# Reshaping a nanobody interface with a DUF2218 protein

The target was a DUF2218 domain-containing protein from Paracandidimonas soli: MPQSIARYITNEPARLILRLCKHWGHRFEVSFDDSQGEVWFDPVRCRMRVVDDGLDVVLEGPDTEGVRRMAPIFDNHIRRMNREPLSEPAWEHKDD

The starting binder was a nanobody (VHH): QVQLQESGGGVVGPGGSLRLACAFSGRTFSDYTMAWFRQTPGEERDFVAAIWKRHGFTSYGDFVEGRFTITRDNAKNTVNLQMNFLKPEDTADYYCAATESNEITRDADYWGQGTQVTVSS

Co-folded model of the target and the binder:
């Protein structure tokens, strides 16, 4: 299944999960805690996980273009949620 | 008003299997997202699995690693958790949860009483 993957460097990854899931929970189905989050954009699933130096993000869905187009949308939202500018993530796209 | 009743817990050896069930009553089952959480003493409840009311999508906690499968049966008003390749770390009280909202978290609207799963070494 196609995926787009990025790592965001941040010292507050749990805060970002909370803010993003609360924001998107108004429209989409979400699940989250301090270490992970999930948002269903239907048909693209977003999974977020706290890692040692920040936040890992996986976008996954049945359609390669749909998944890839969601990456800049996700990037735009996470940048608005963080107090400081985030480094530019290197999105990796897997077209399986 | 919503009532949840778990069953199927027990004691198994490492690598064993258990099938948990949760009976839902009191409201229209198909309006609810259903989930399983687990808890060990002194810890917060950890997310295990969810089956979403919309489209029947499923989600799993990372520690599941493909070993568990959540399903729902709207004709029987039940949600099940098939647990395979059980490890001692899976020992916990397992709770069924339900919500009408878009969010499944530790603050879900309704909870069952729990069923104990023990994986002996």
């Amino acid at each position: 299944m196609p995926q787009s993957i990025a790592r965001y460097i941040t010292n507050e990854p749990a805060r970002l999960i909370l803010r993003l899931c609360k924001h998107w929970g108004h429209r989409f189905e979400v699940s989250f805690d301090d270490s992970q989050g999930e948002v269903w954009f239907d048909p693209v699933r977003c999974r977020m996980r706290v890692v040692d130096d920040g936040l890992d993000v996986v976008l996954e869905g049945p359609d390669t273009e749909g998944v890839r187009r969601m990456a800049p949308i996700f990037d735009n939202h996470i940048r608005r949620m963080n107090r400081e500018p985030l480094s530019e993530p290197a999105w990796e796209h897997k077209d399986d | 008003q919503v009532q949840l009743q778990e069953s199927g817990g027990g004691v198994v050896g490492p690598g064993g299997s258990l099938r948990l069930a949760c009976a839902f009553s009191g409201r229209t089952f198909s309006d609810y997202t259903m989930a399983w959480f687990r808890q060990t003493p002194g810890e917060e409840r950890d997310f295990v699995a969810a089956i979403w009311k919309r489209h029947g999508f499923t989600s799993y906690g990372d520690f599941v690693e493909g070993r568990f499968t959540i399903t729902r049966d709207n004709a029987k008003n039940t949600v099940n958790l098939q647990m395979n390749f059980l490890k001692p770390e899976d020992t916990a009280d397992y709770y069924c949860a339900a919500t009408e909202s878009n969010e499944i978290t530790r603050d879900a609207d309704y909870w069952g009483q729990g069923t104990q799963v023990t994986v002996s070494s």

The site ran from a target helix bearing Lys22 to Arg27, through a loop at Phe28 and Glu29, onto strands carrying Val30, Ser31, Phe32, Glu38 and Trp40, with Asp42 in a further loop. It offered acidic groups, nonpolar surface and exposed backbone, which the nanobody met mainly with its CDR2 and CDR3 loops.

All structures and binding outcomes here came from computed predictions, not measurements. Numbering is sequential along each chain rather than by an antibody scheme, and residues belong to the binder unless assigned to the target.

## CDR2 and CDR3 along the target strands

The first mutant, His55→Tyr, underperformed the starting design in silico. Histidine had only grazed target Asp42, and the tyrosine version could not be placed reliably, so the contacts did not explain the loss.

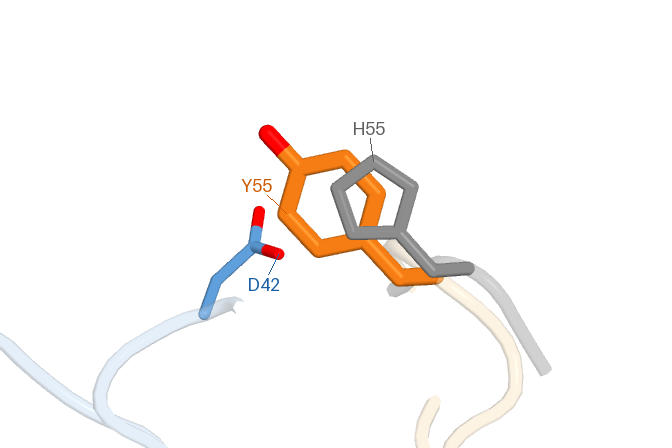
His55→Tyr beside target Asp42, with the old side chain gray, the new one orange and the target residue blue. Dashes in these pictures mark polar contacts in a single prediction; the description keeps to bonds found in a majority of the models.

Ser59→Arg made the modelled interaction much weaker. The small serine hydroxyl had hydrogen-bonded to target Glu38 and Trp40. Arginine might seem a natural partner for glutamate, but no dependable binding arrangement emerged, perhaps because its broad guanidinium group fitted poorly.

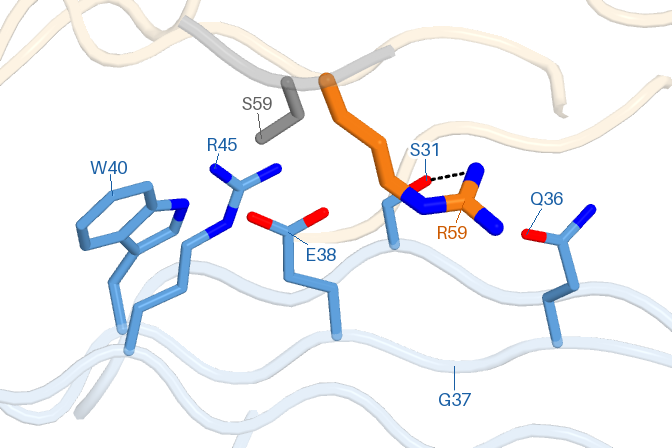
Ser59→Arg among target Ser31, Gln36, Glu38, Trp40 and Arg45.

Combining Ser59→Arg with Glu103→Lys was predicted to be strongly deleterious, and the complex was again uncertain. Glu103 had formed a salt bridge with target Lys22 and rested against target Val30. Reversing its charge could have introduced repulsion, although Arg59 alone had already caused a large loss.

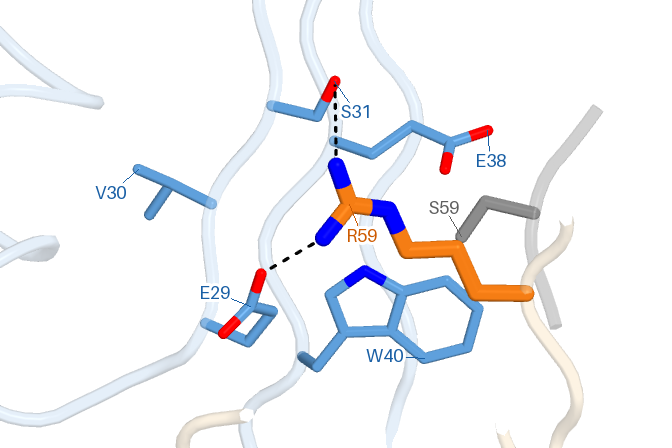
Ser59→Arg in the double mutant, with target Glu29, Ser31, Glu38 and Trp40.

With Ile104→Lys, the modelled interaction got weaker. Ile104 had hydrogen-bonded through its backbone to target Val30 and Ser31. Lysine has the same backbone groups, yet the mutant found no convincing placement, suggesting that the side chain influenced how this part of CDR3 settled.

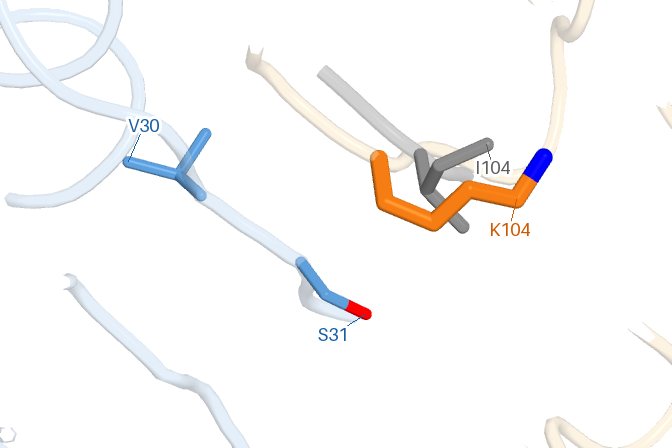
Ile104→Lys overlaid on the earlier pose, beside target Val30 and Ser31.

Phe57→His outperformed the starting design in silico by a wide margin and became the current lead. Histidine preserved the ring packing against target Trp40 and Asp42 while adding a hydrogen bond to that aspartate, which phenylalanine cannot supply. Nearby, His55 settled against target Asp42, and Arg54 gained hydrogen bonds to the backbone of target Arg27 and, through its own backbone, to target Glu29. A compact polar ring apparently seated the whole loop better.

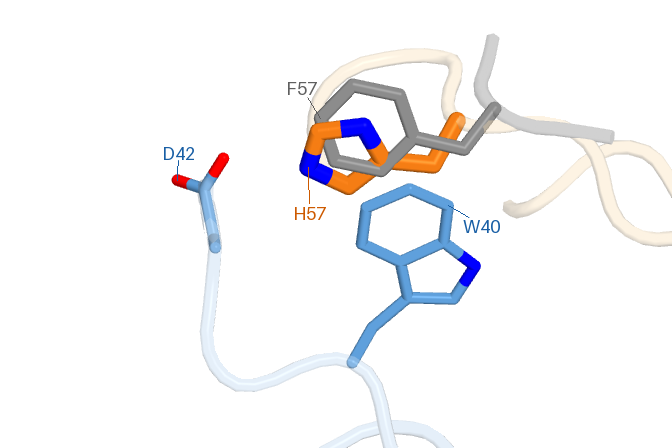
Phe57→His next to target Trp40 and Asp42.

On that background, Ile104→Val was predicted to be neutral and was not kept. Valine still touched target Ser31 and paired with the backbone of target Val30, though it lacked the current lead's backbone bond to target Phe32. A slightly smaller aliphatic group seemed adequate.

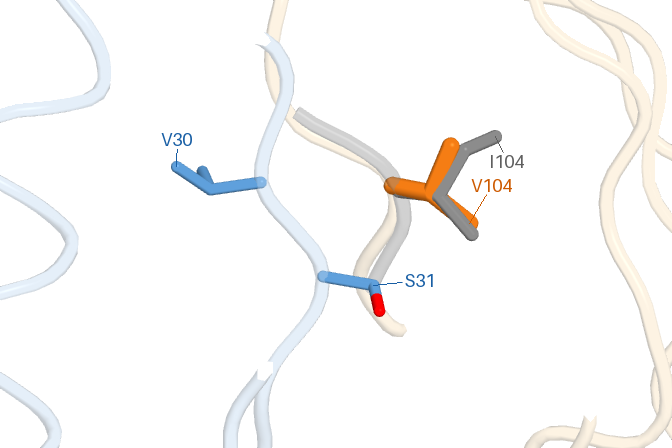
Ile104→Val alongside target Val30 and Ser31.

## CDR2 and its neighbours near target Glu29 and Asp42

A mutant carrying Arg54→His and His57→Tyr greatly underperformed the current lead in silico. It had no reliable pose. The changes replaced both the arginine that reached target Arg27 and Glu29 and the histidine that bonded to target Asp42. Shorter reach at 54 or extra bulk at 57 could have been responsible.

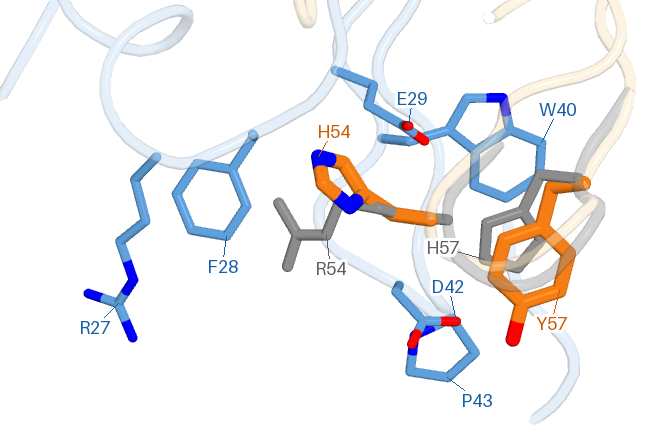
Arg54→His and His57→Tyr overlaid on the earlier pose, near target Arg27, Glu29, Trp40 and Asp42.

Thr33→Asn together with His55→Arg weakened the modelled interaction sharply. Thr33, in CDR1, had brushed target Glu29, whereas asparagine made no consistent contact. His55 had packed against and hydrogen-bonded to target Asp42; arginine instead formed a salt bridge with target Glu29 and lay against target Trp40, with the nanobody in a different pose. An attractive new charge pair thus did not guarantee a better interface overall.

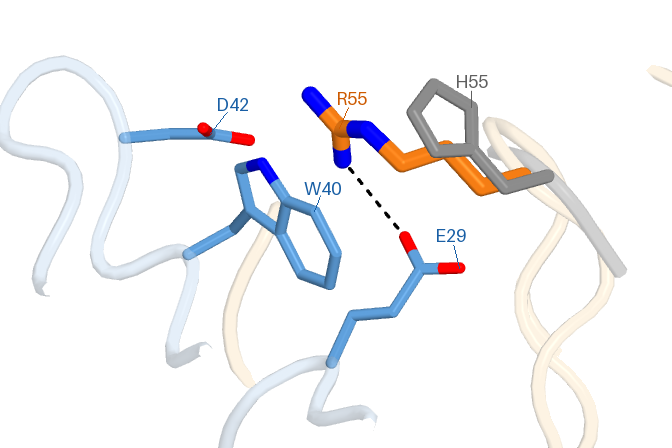
His55→Arg with target Glu29, Trp40 and Asp42, the old binder superimposed on the new pose.

Arg54→Leu was predicted to be deleterious. The pose shifted, and leucine only skimmed target Glu29, without the hydrogen bonds that Arg54 had made there and to the backbone of target Arg27. The long polar side chain probably helped position CDR2.

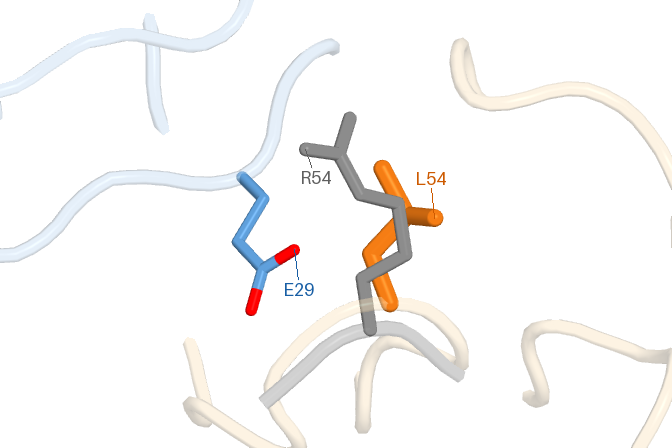
Arg54→Leu near target Glu29, the old binder superimposed on the new pose.

With Trp52→Tyr and His55→Tyr, the modelled interaction got stronger, and both changes joined His57 in the current lead. Tyr52 kept tryptophan's packing against target Glu29, Val30 and Trp40 and hydrogen-bonded to target Ser31. Tyr55 leaned on target Asp42 without histidine's hydrogen bond. The Lys53 backbone gained a bond to target Glu29, while His57 lost its packing on target Asp42 and Ile104 its backbone bond to target Phe32.

Tyr55 had been unfavorable alone, so it was tempting to credit Tyr52. However, His57 had arrived in between, and the benefit could not be assigned to either change.

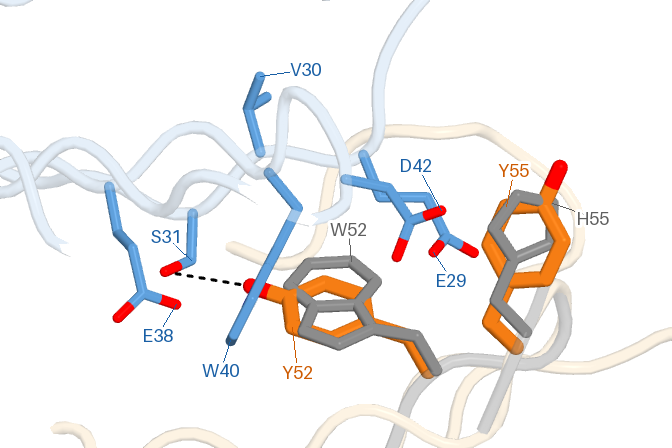
Trp52→Tyr and His55→Tyr among target Glu29, Val30, Ser31, Trp40 and Asp42.

His57→Trp plus Glu103→Phe was predicted to be highly deleterious. No trustworthy complex formed in the model. Tryptophan may have been too large for the space by target Trp40 and Asp42. Phenylalanine might have suited target Val30 and Phe32, which Glu103 touched, but it could not replace the salt bridge to target Lys22.

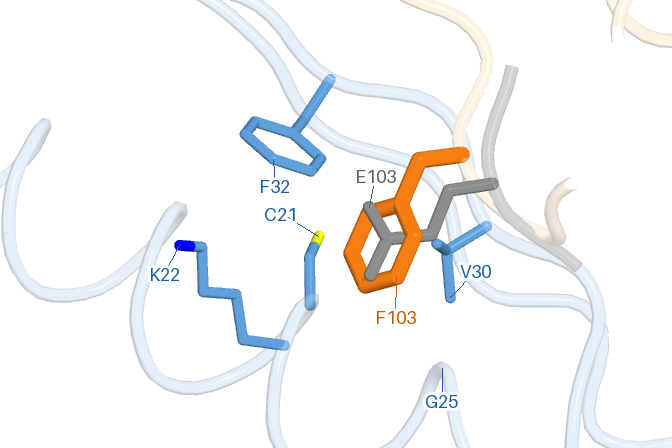
Glu103→Phe with target Lys22, Gly25, Val30 and Phe32.

The pairing of Tyr55→Thr and His57→Phe underperformed badly in silico, leaving the binding geometry unresolved. It removed both the ring that lay against target Asp42 and the ring nitrogens available to bond with it. That agreed with the earlier preference for His57, although threonine's share was unknown.

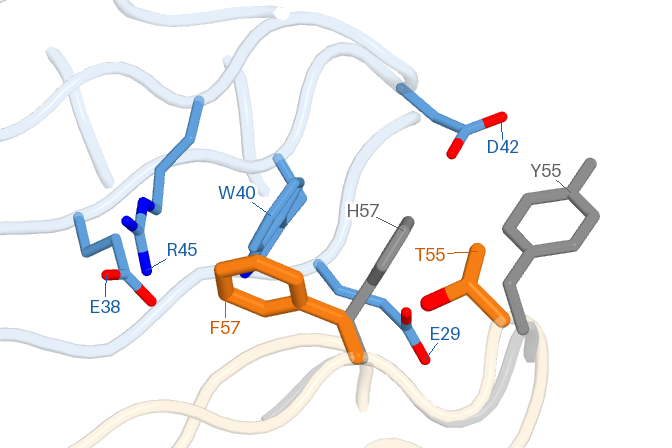
Tyr55→Thr and His57→Phe overlaid on the earlier pose, near target Glu38, Trp40 and Asp42.

## The surface around target Ser31 and Glu38

Ser59→Lys with Ile104→Leu was predicted to be beneficial, and this mutant became the current lead. Lysine traded serine's hydrogen bonds to target Glu38 and Trp40 for bonds to target Gln36 and Ser31, including the latter's backbone, and lay along target Ser31 and Glu38. Leu104 kept isoleucine's contacts and added backbone bonds to target Ser31 and Phe32, extending the strand pairing.

Meanwhile, Tyr52 moved its hydrogen bond from target Ser31 to Glu38 and its packing from target Val30 to Ser31, and Arg106 lost a salt bridge to target Asp33. Lysine's slimmer tip may have fitted where arginine's had not, but neither change was tested alone.

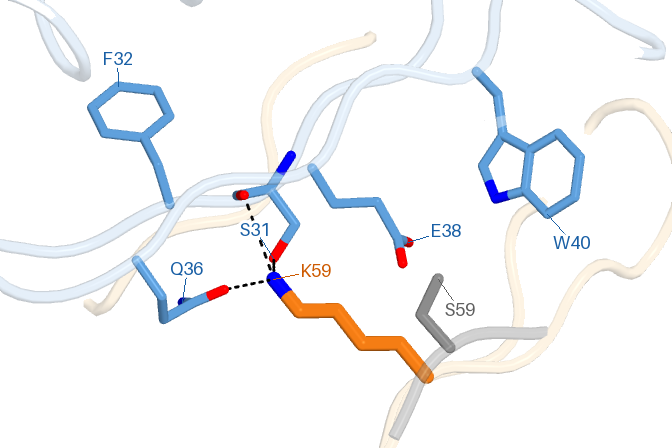
Ser59→Lys among target Ser31, Gln36, Glu38 and Trp40.

After Tyr52→Gln, the modelled interaction became far weaker. Tyrosine had spanned target Glu29, Ser31 and Trp40 while bonding to target Glu38. Glutamine can also form hydrogen bonds, but it yielded no credible pose, which suggested that the broad ring mattered.

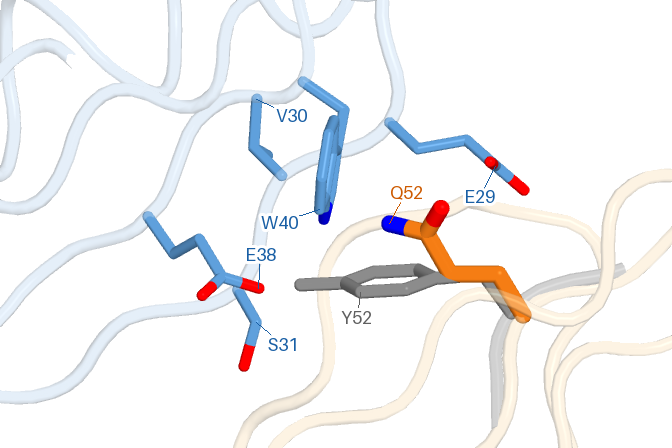
Tyr52→Gln overlaid on the earlier pose, with target Glu29, Ser31, Glu38 and Trp40.

The mutant with Tyr52→Trp and Thr58→Leu underperformed severely in silico. Tryptophan touched target Glu29, Val30 and Ser31 but lacked tyrosine's contacts with target Glu38 and Trp40. Hydrogen bonds from Lys53 to target Glu29 and from Arg54 to target Arg27 also disappeared, as did Leu104's packing against target Ser31. Either residue at 58 scarcely reached target Arg45, so the contacts pointed toward position 52 without isolating it.

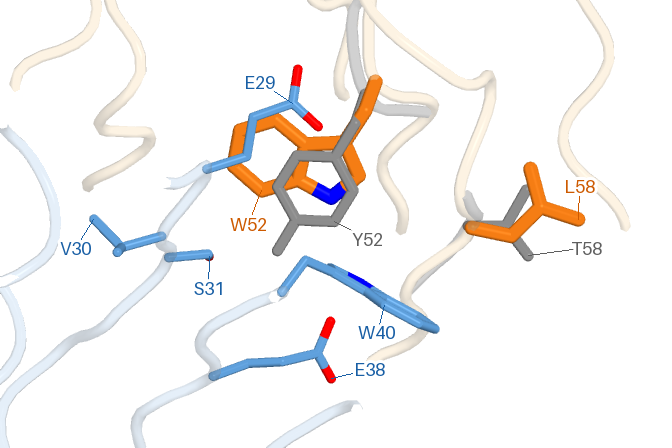
Tyr52→Trp and Thr58→Leu with target Glu29, Val30, Ser31, Glu38 and Trp40.

Together, Tyr52→His and Glu103→Tyr were predicted to be strongly deleterious. The model could not settle on a placement. Histidine may have been too short to reproduce the bond to target Glu38, while tyrosine at 103 lacked the charge that had paired with target Lys22.

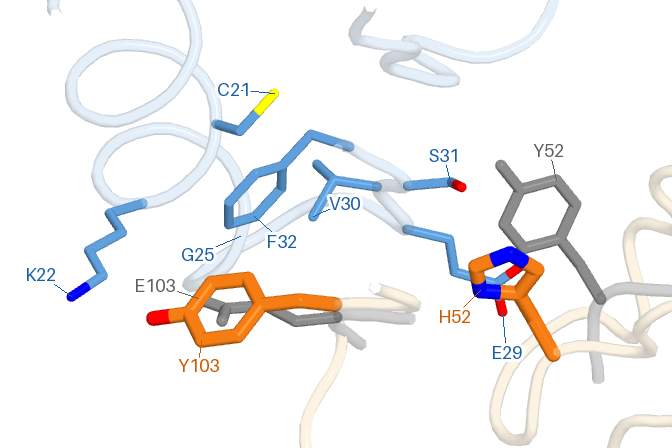
Tyr52→His and Glu103→Tyr near target Lys22, Glu29, Val30, Ser31 and Phe32.

Leu104→Ser left the modelled interaction much weaker, with no well-defined complex. Leucine had covered target Ser31 while its backbone paired with target Val30 and Phe32. Taken with the lysine and valine mutants, this suggested that a branched hydrophobic side chain supported the pairing.

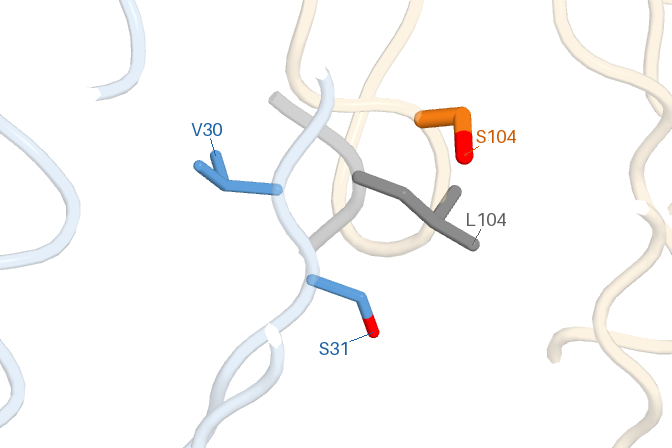
Leu104→Ser beside target Val30 and Ser31.

Thr33→Lys combined with Lys59→Arg greatly underperformed the current lead in silico, and its orientation was uncertain. Thr33 had made only glancing contact with target Glu29, whereas Lys59 had bonded to target Ser31 and Gln36. A poor fit for arginine would match the earlier mutants at 59, though the lysine at 33 may also have contributed.

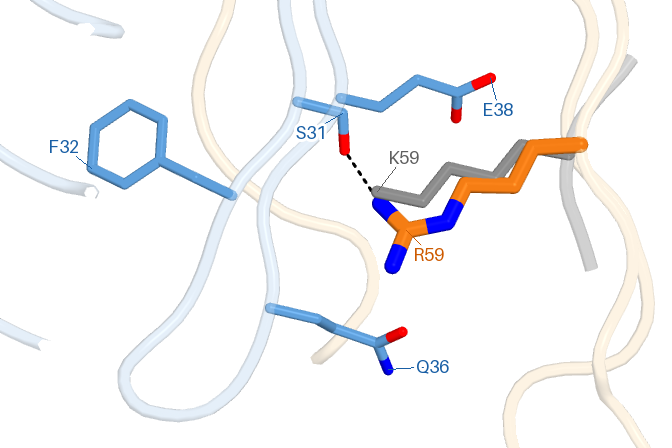
Lys59→Arg with target Ser31, Phe32, Gln36 and Glu38.

Thr58→Pro was predicted to be deleterious. Threonine had lightly touched target Arg45, and proline held no lasting contact. Tyr52 gained a hydrogen bond to target Ser31, but the Leu104 backbone lost its bond to that residue. Proline's constrained backbone may have disturbed the interface indirectly from its place between His57 and Lys59.

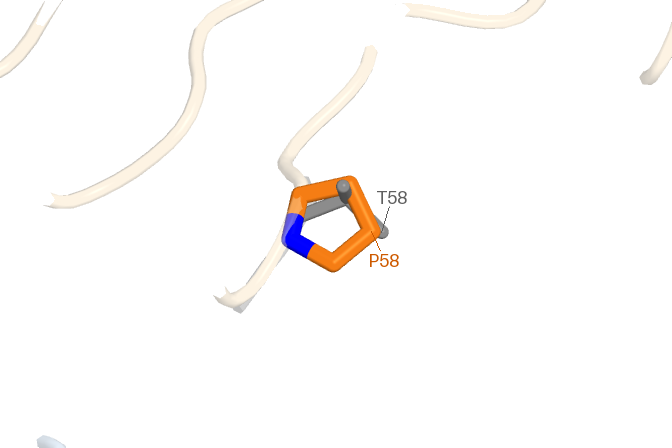
Thr58→Pro, with no target residue near enough to be drawn.

## The interface as a whole

The best design carried Trp52→Tyr, His55→Tyr, Phe57→His, Ser59→Lys and Ile104→Leu. It far outperformed the starting nanobody in silico, and its interface was predicted with confidence.

Its sequence was: QVQLQESGGGVVGPGGSLRLACAFSGRTFSDYTMAWFRQTPGEERDFVAAIYKRYGHTKYGDFVEGRFTITRDNAKNTVNLQMNFLKPEDTADYYCAATESNELTRDADYWGQGTQVTVSS

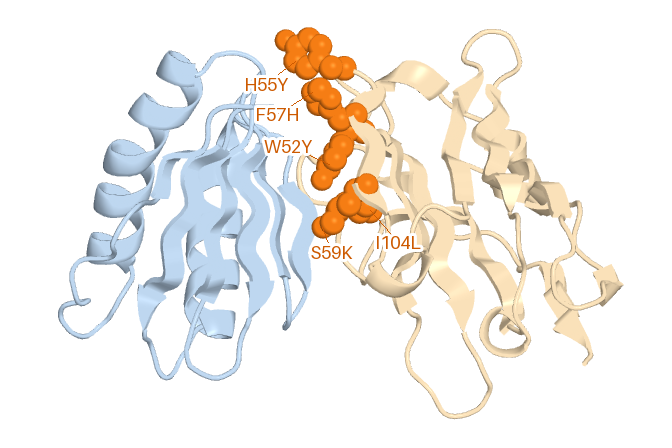
The whole final complex, with the target pale blue, the binder pale orange and the side chains that differ from the start as orange spheres.

In CDR2, the predictions favored side chains that combined packing with hydrogen bonding: tyrosine at 52 against target Trp40 and Glu38, arginine at 54 reaching the backbone of target Arg27, and a compact histidine at 57 beside target Trp40 and Asp42. Tyr55 against target Asp42 and Lys59 by target Ser31 and Gln36 fitted too, though each was favored only as part of a pair of changes.

In CDR3, they favored a branched aliphatic residue at 104, with backbone pairing along target Val30 to Phe32, flanked by Asn102 and Thr105. The salt bridge from Glu103 to target Lys22 persisted, as did that from framework Asp62 to target Arg49, although neither was tested in isolation.

The predictions argued against arginine at 59, glutamine at 52, leucine at 54, proline at 58, and lysine or serine at 104. Larger rings at 57 and replacements for Glu103 also fared poorly, but only double mutants tested them. Despite the site's acidic residues, added positive charge was usually unfavorable, and the models preferred polar groups sized to reach a particular partner while leaving the backbone hydrogen bonds in place.